The target is the bacterial tRNA threonylcarbamoyladenosine biosynthesis protein TsaE.

Target sequence: MSSEGNITVIESFSADDTHALGVTLGQQAKPGDVCTLVGDLGVGKTVLTQGIAEGLGITEPINSPTFTIVQVYEEGRLPFYHFDVYRIGDIEEMDEIGYEDYFYGDGLTMIEWANLIEEILPKKRKEITIEKDLEKGFDYRKITIKEVL

Starting minibinder sequence: SEIEAALAELRAFQAEAEAGLVSEEFDERVMAYNKELADKGLIDGDLYSEVSNLLKRFPGDQDVALHVLRAMIEYLEERLAAERKAAKKKKKSQ

The two are predicted to dock like this:
Amino acid sequence: MSSEGNITVIESFSADDTHALGVTLGQQAKPGDVCTLVGDLGVGKTVLTQGIAEGLGITEPINSPTFTIVQVYEEGRLPFYHFDVYRIGDIEEMDEIGYEDYFYGDGLTMIEWANLIEEILPKKRKEITIEKDLEKGFDYRKITIKEVL
Amino acid sequence: SEIEAALAELRAFQAEAEAGLVSEEFDERVMAYNKELADKGLIDGDLYSEVSNLLKRFPGDQDVALHVLRAMIEYLEERLAAERKAAKKKKKSQ
Repeated sequence: MSSEGNITVIESFSADDTHALGVTLGQQAKPGDVCTLVGDLGVGKTVLTQGIAEGLGITEPINSPTFTIVQVYEEGRLPFYHFDVYRIGDIEEMDEIGYEDYFYGDGLTMIEWANLIEEILPKKRKEITIEKDLEKGFDYRKITIKEVL
Repeated sequence: SEIEAALAELRAFQAEAEAGLVSEEFDERVMAYNKELADKGLIDGDLYSEVSNLLKRFPGDQDVALHVLRAMIEYLEERLAAERKAAKKKKKSQ
């Protein structure tokens, strides 16, 4: 594990481990934090996100919006702005929803599929990647948190 | 085994999707099967939710259908391989 510079690696050996990391991240989140979340289908993105919501004190279910780009949760200690930009056809759709009020606001922003909007991402952000390594077990996940400055 | 039967069904869905036979009705069949696999404990809730969400958000999309089917197949192949590896270890330790 490298604890110096902009990269932190956390090993998870179960969904419970991944969820617990999420709770920690939610408890530590500060106003204006922006995170991107990357990983293959079924890797643990939902489990991590549910943990983050719990760490913020959100008790309602976290659901990806079917027809919207952003879902807002205001129940917890910080607003939680959950973006899923998979359906973006062009960057101007982000302008129409007023993305700057979220990315540069007072909540925790989490962005899935952020590579599709890379040109408008805040320079200061955390990039969270969840990866499998089958040699370490079926349930093993390597979670990398890269601080981009 | 139950995993092998599930893989056969998913590969049949995959063949349909590769042939361009993707529609909202096709997606509904895949979503129903996704739920069946989750109810049986063959796939976990994280994969179930992500597959369901993608199919609902992008109805009739061949690329999305192929993407979720490949993810479901890969998950079960990895699980089957892990179970076979565990069974081999039990035989050696007995």

All structures and binding outcomes here are computed predictions, and none has been tested by experiment.

In the first trial, Asp46→Gln is predicted to make the binder less sticky toward the target than the starting design, which serves as the initial template. Asp46, in binder helix 3, hydrogen-bonds to the backbone of target Gly44, Thr46 and Val47 and to the Thr46 side chain. The variant cannot be placed reliably on the target. A short carboxylate suits a cluster of backbone amides, and the longer, neutral glutamine probably fits it poorly.

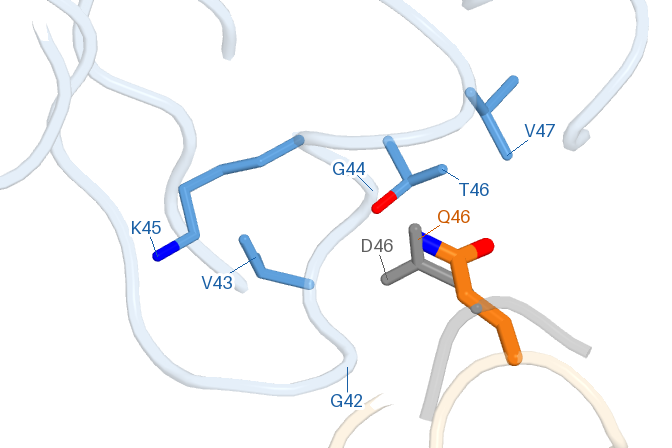
Asp46→Gln beside target residues Gly42 to Val47, with the old side chain in gray, the new one in orange and the target's residues in blue. These views use one predicted model apiece and draw its polar contacts as dashes; the description keeps to bonds found in a majority of the models.

The Glu50→Tyr form is predicted to perform far worse than the template. Glu50, one turn along helix 3, forms a salt bridge with target Lys45 and a hydrogen bond to the backbone of target Gly42. With tyrosine, no dependable binding arrangement emerges, plausibly because a bulky, uncharged ring cannot reproduce that pairing.

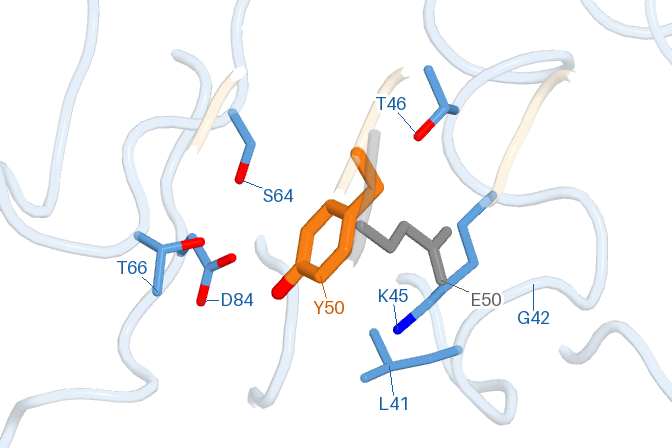
Glu50→Tyr, with target residues including Leu41, Gly42 and Lys45.

The computed result for His67→Glu is improved binding, and this variant becomes the template. Both side chains rest against target Leu41 from binder helix 4, while binder Asp46 loses its hydrogen bond to the side chain of target Thr46. These contacts do not explain the gain.

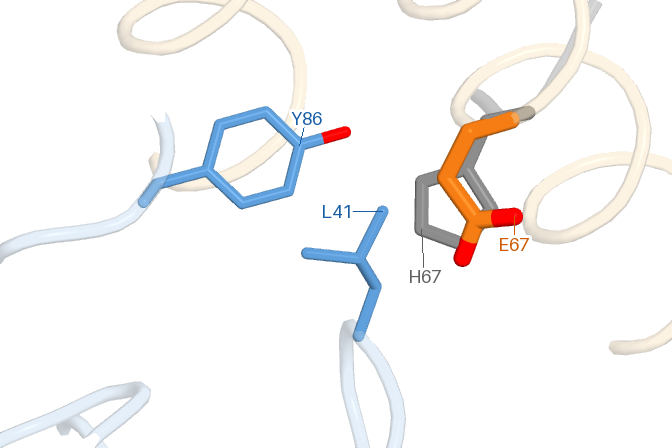
His67→Glu, with target Leu41 and Tyr86.

In the Ser49→Gln variant, the binder's modelled hold on the target is essentially unchanged. Neither residue makes a lasting target contact from this helix 3 position, and the template keeps serine.

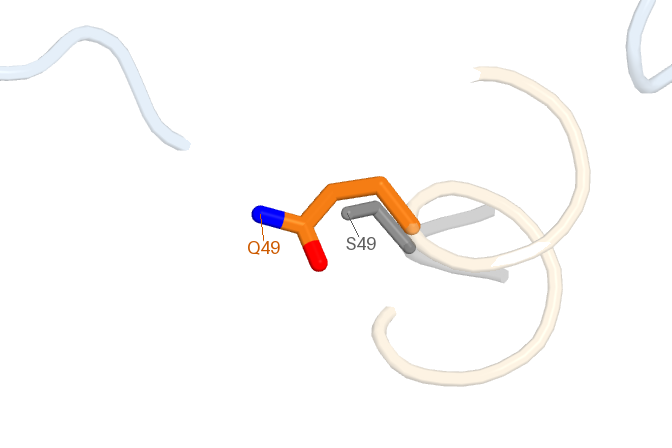
Ser49→Gln, with no target residue near enough to draw.

Arg79→Lys leaves the binder about as sticky as before in the prediction and is not adopted. Either side chain lies against target Phe138 from helix 4, suggesting that both supply enough aliphatic surface for the ring. Binder Arg57 loses a hydrogen bond to the backbone of target Pro65 at no evident cost.

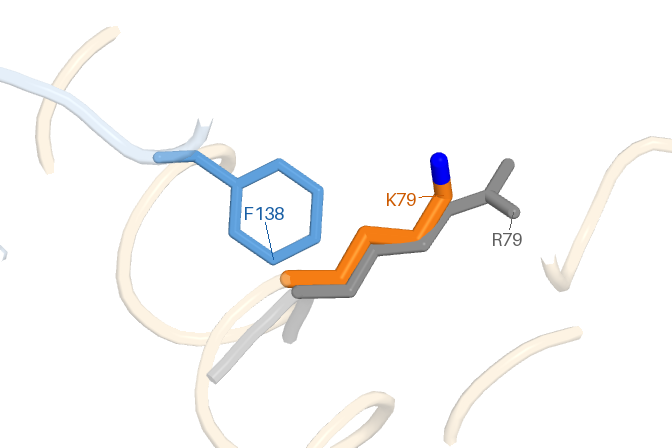
Arg79→Lys, with target Phe138.

Against the target, the Glu18→Gln form is predicted to perform better than the template, and it is carried forward. Position 18, in helix 1, has no persistent target contact with either residue. Elsewhere, binder Arg70 gains a salt bridge with target Asp40, and binder Glu67 now sits near that same acid. The new bridge may outweigh this like-charge approach, but how the replacement brings it about is unclear.

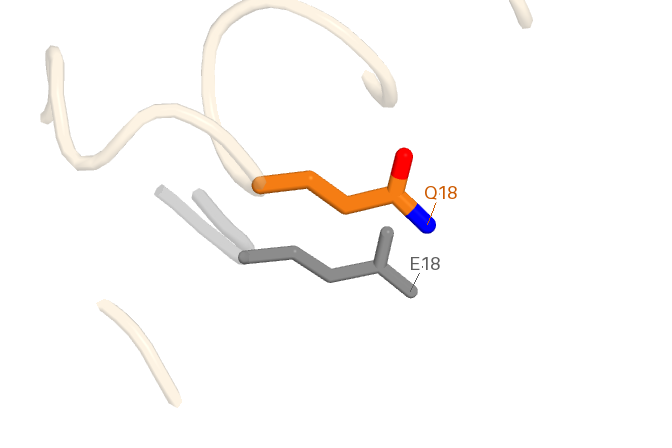
Glu18→Gln, with no target residue within drawing range.

For Glu67→Phe + Arg79→Lys, the predicted result is much poorer binding. The new phenylalanine touches target Tyr86 as well as Leu41, and the lysine stays against target Phe138. Binder Glu50 gains a hydrogen bond to target Thr46, but binder Asp46 loses its packing against target Gly42 and Gly44, and the bridge from binder Arg70 to target Asp40 disappears. Since Arg79→Lys alone is neutral on an earlier template, the ring is the likelier cause, perhaps by shifting how the binder sits.

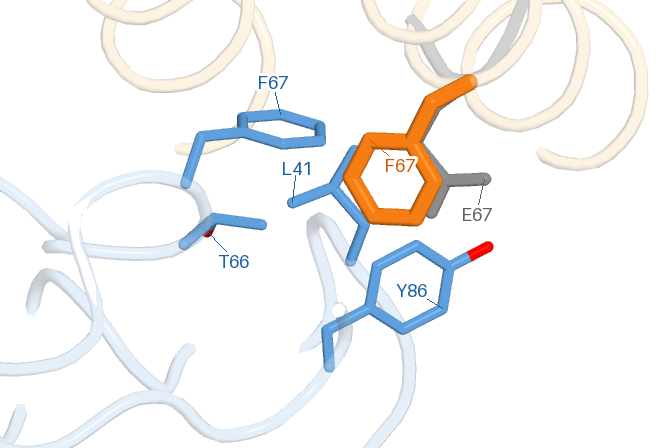
Glu67→Phe, with the old binder laid onto the new pose and target Leu41, Thr66, Phe67 and Tyr86 shown.

With Glu9→Lys, the binder's computed hold is about the same, and the template stands. This helix 1 position has no regular contact with the target before or after, which is consistent with its tolerance of a charge reversal.

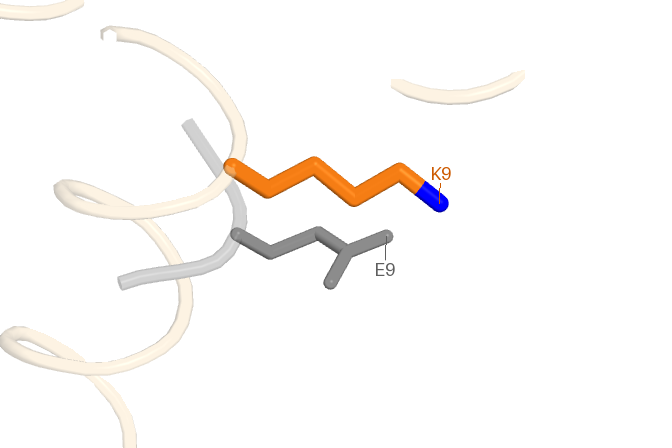
Glu9→Lys, with no target residue close enough to appear.

Glu50→Tyr + Leu54→Asp is predicted to render the binder far less sticky. In the template, both helix 3 residues lean on target Leu41, and Glu50 also engages target Gly42 and Lys45. The variant has no reliable bound position. Placing a charge against a leucine is probably unfavorable, but Glu50→Tyr is already very damaging alone, so the effect of Leu54→Asp cannot be separated.

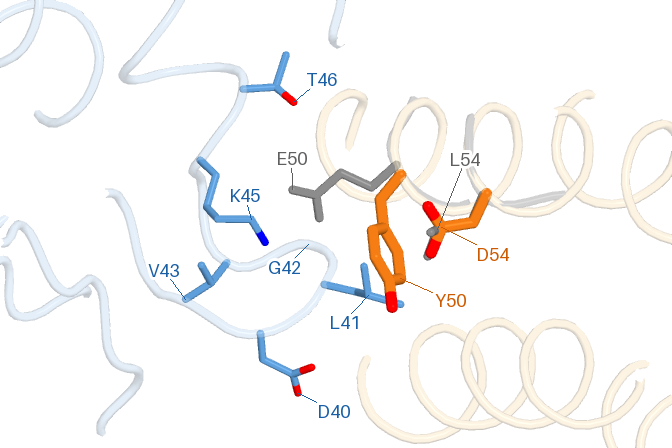
Glu50→Tyr + Leu54→Asp laid onto the earlier design's pose, with target residues including Leu41, Gly42 and Lys45.

The Glu78→Gln form is expected to perform worse than the template. From helix 4, glutamine preserves the packing against target Leu134 and Phe138, but the salt bridge with target Lys132 becomes a hydrogen bond. Because the two side chains are nearly the same shape, the loss points to the value of the negative charge.

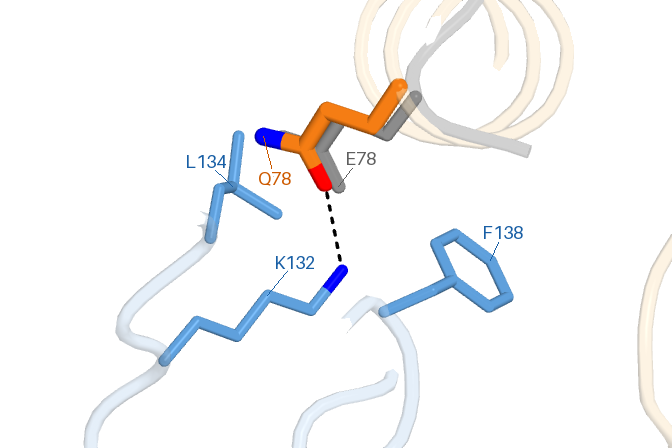
Glu78→Gln, with target Lys132, Leu134 and Phe138.

The modelled outcome of Asp46→Asn + Phe58→Ile is poorer binding. Asparagine trades the aspartate's hydrogen bonds to the backbone of target Gly44, Thr46 and Val47 for a bond to the Gly42 backbone. In the binder loop after helix 3, isoleucine keeps the phenylalanine's contact with target Tyr86 and also reaches target Arg87. Binder Glu50 gains a hydrogen bond to target Thr46, while binder Leu47 and Arg70 part from target Leu41 and Asp40, respectively. The lost backbone bonds are a plausible cause, although neither replacement is isolated.

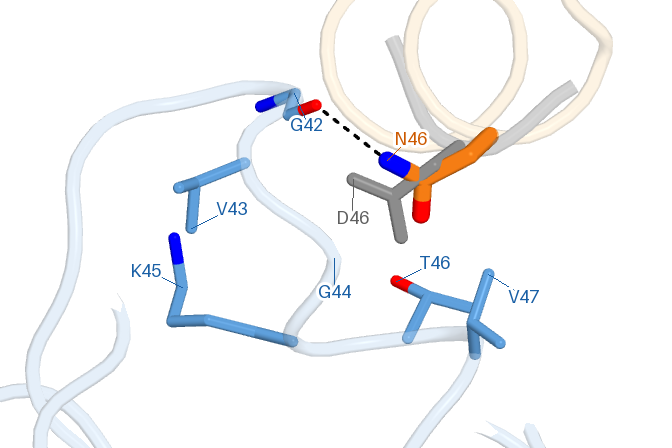
Asp46→Asn, with target residues Gly42 to Val47.

In the Leu47→Tyr + Arg57→Tyr variant, the predicted hold on the target is weaker. Both positions lie in helix 3. Tyr47 retains the leucine's contacts with target Leu41 and Gly42 and adds a hydrogen bond to the Leu41 backbone. Tyr57 stays against target Thr66 and reaches target Phe67, but forfeits the salt bridge with target Asp84. Binder Phe58 also meets target Thr66, while binder Asp46 loses its bond to the backbone of target Val47. The added contacts apparently fail to repay the lost polar ones, though either replacement could be responsible.

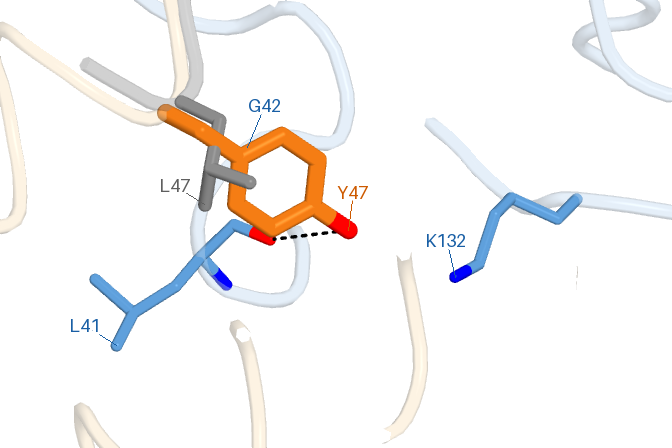
Leu47→Tyr, with target Leu41, Gly42 and Lys132.

Glu67→Lys makes the binder less sticky in the prediction. Lysine keeps the contact with target Leu41, reaches target Trp113 and removes a like-charge approach to target Asp40. Binder Glu74 is no longer near that acid either, and binder Glu50 gains a hydrogen bond to target Thr46. However, binder Arg70 loses its bridge to Asp40, as it does in the phenylalanine variant. One possibility is that Glu67 helps position this arginine, a helical turn away.

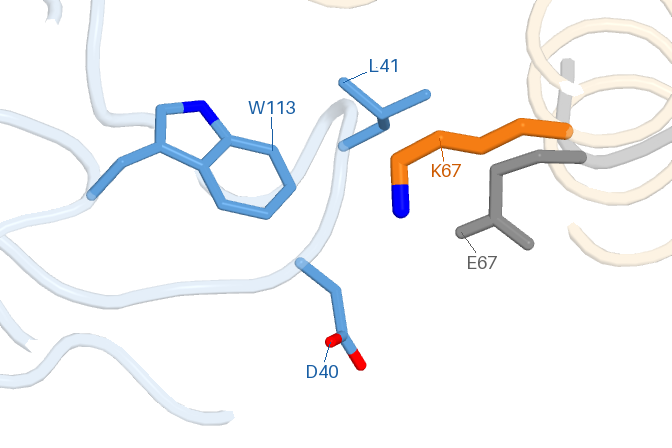
Glu67→Lys, with target Asp40, Leu41 and Trp113.

The Asp44→Ser + Ser49→Gln form is predicted to outperform the template and takes its place. Position 44, in the loop before helix 3, only grazes target Gly42 with either residue, while Gln49 now brushes target Thr46 and Gln50. Such light contacts do not account for the gain. The earlier neutral result for Ser49→Gln suggests a role for Ser44 or for the combination, but Asp44→Ser is not tested alone.

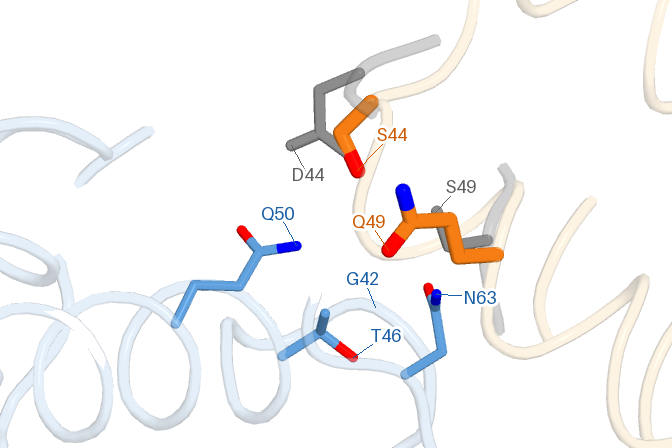
Asp44→Ser + Ser49→Gln, with target Gly42, Thr46, Gln50 and Asn63.

For Asp46→His + Glu78→Tyr, the computed result is far poorer binding, with no trustworthy placement on the target. Rings replace both the carboxylate that binds the backbone of target Gly44, Thr46 and Val47 and the one that pairs with target Lys132. Each position is sensitive in single replacements, so both may contribute.

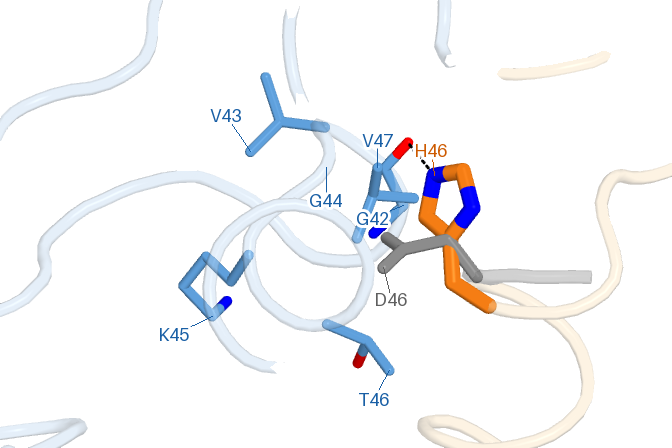
Asp46→His, with target residues Gly42 to Val47.

In the Lys56→Ile + Arg79→Lys variant, the modelled hold is about the same, and neither replacement is kept. Lys56 in helix 3 only skims target Thr66, whereas isoleucine settles against target Thr66 and Phe67. Lys79 maintains the contact with target Phe138, joined by binder Ala82. The extra nonpolar contact brings no clear benefit.

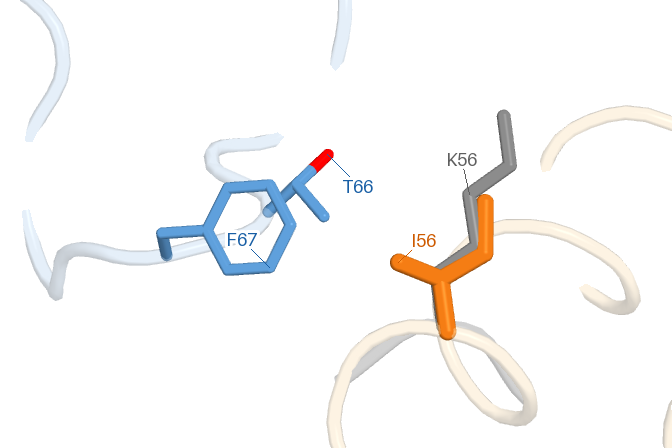
Lys56→Ile, with target Thr66 and Phe67.

Arg79→Lys alone, on the current template, is predicted to leave the binder neither more nor less sticky to any clear degree. Binder Lys79 and Ala82 again meet target Phe138, so the Ala82 contact does not require Ile56. The template retains arginine.

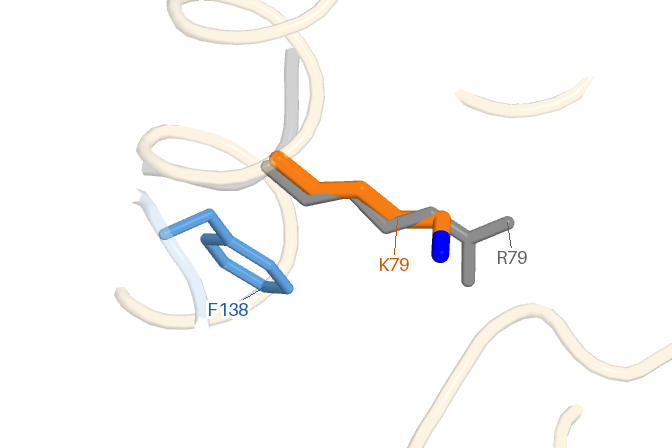
Arg79→Lys beside target Phe138.

The Ser93→Asn form is expected to perform on a par with the template and is not adopted. At the far end of helix 4, neither residue engages the target consistently.

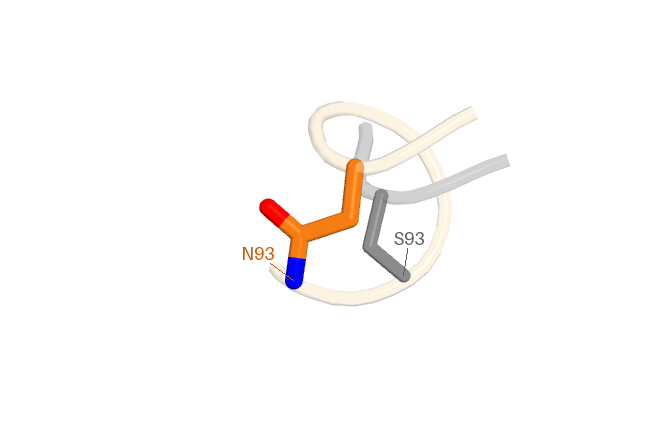
Ser93→Asn, with no target residue near enough to show.

The best design overall carries Glu18→Gln + Asp44→Ser + Ser49→Gln + His67→Glu. It is predicted to bind far better than the starting design, and its interface is modelled with confidence.

Final sequence: SEIEAALAELRAFQAEAQAGLVSEEFDERVMAYNKELADKGLISGDLYQEVSNLLKRFPGDQDVALEVLRAMIEYLEERLAAERKAAKKKKKSQ

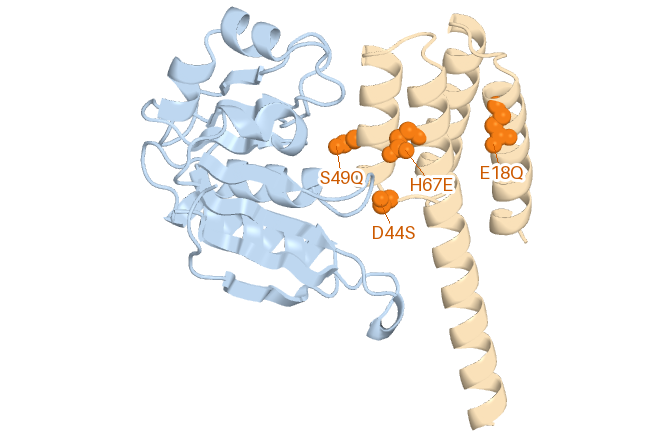
The whole final complex, with the target in pale blue, the binder in pale orange and the side chains that differ from the start as orange spheres.

The predictions favor a binder that presents acidic side chains from helix 3 to the target segment from Gly42 to Val47. Binder position 46 prefers aspartate, which hydrogen-bonds to the backbone there, and position 50 is well served by glutamate paired with target Lys45. On helix 4, position 78 prefers glutamate to its neutral amide opposite target Lys132. Binder Arg57, Asp61 and Arg70 add salt bridges with target Asp84, Arg87 and Asp40, respectively, although none is tested alone.

Nonpolar contacts surround these charges. Binder Leu47, Leu54 and Ala71 cover target Leu41, binder Leu54 and Phe58 meet target Tyr86, and binder Tyr75 and Arg79 lie against target Phe138, where lysine serves about as well as arginine. At binder position 67, glutamate is favored over histidine, lysine and probably phenylalanine, despite the nearby target Asp40. Binder Gln18 and the pairing of Ser44 with Gln49 are also favored, for reasons their own contacts do not reveal.

The predictions argue against neutralizing the acids at binder positions 46, 50 and 78 or exchanging them for rings. Variants that gain packing while giving up a salt bridge also fare worse, and the replacements tried at binder positions 9, 56, 79 and 93 offer no predicted advantage.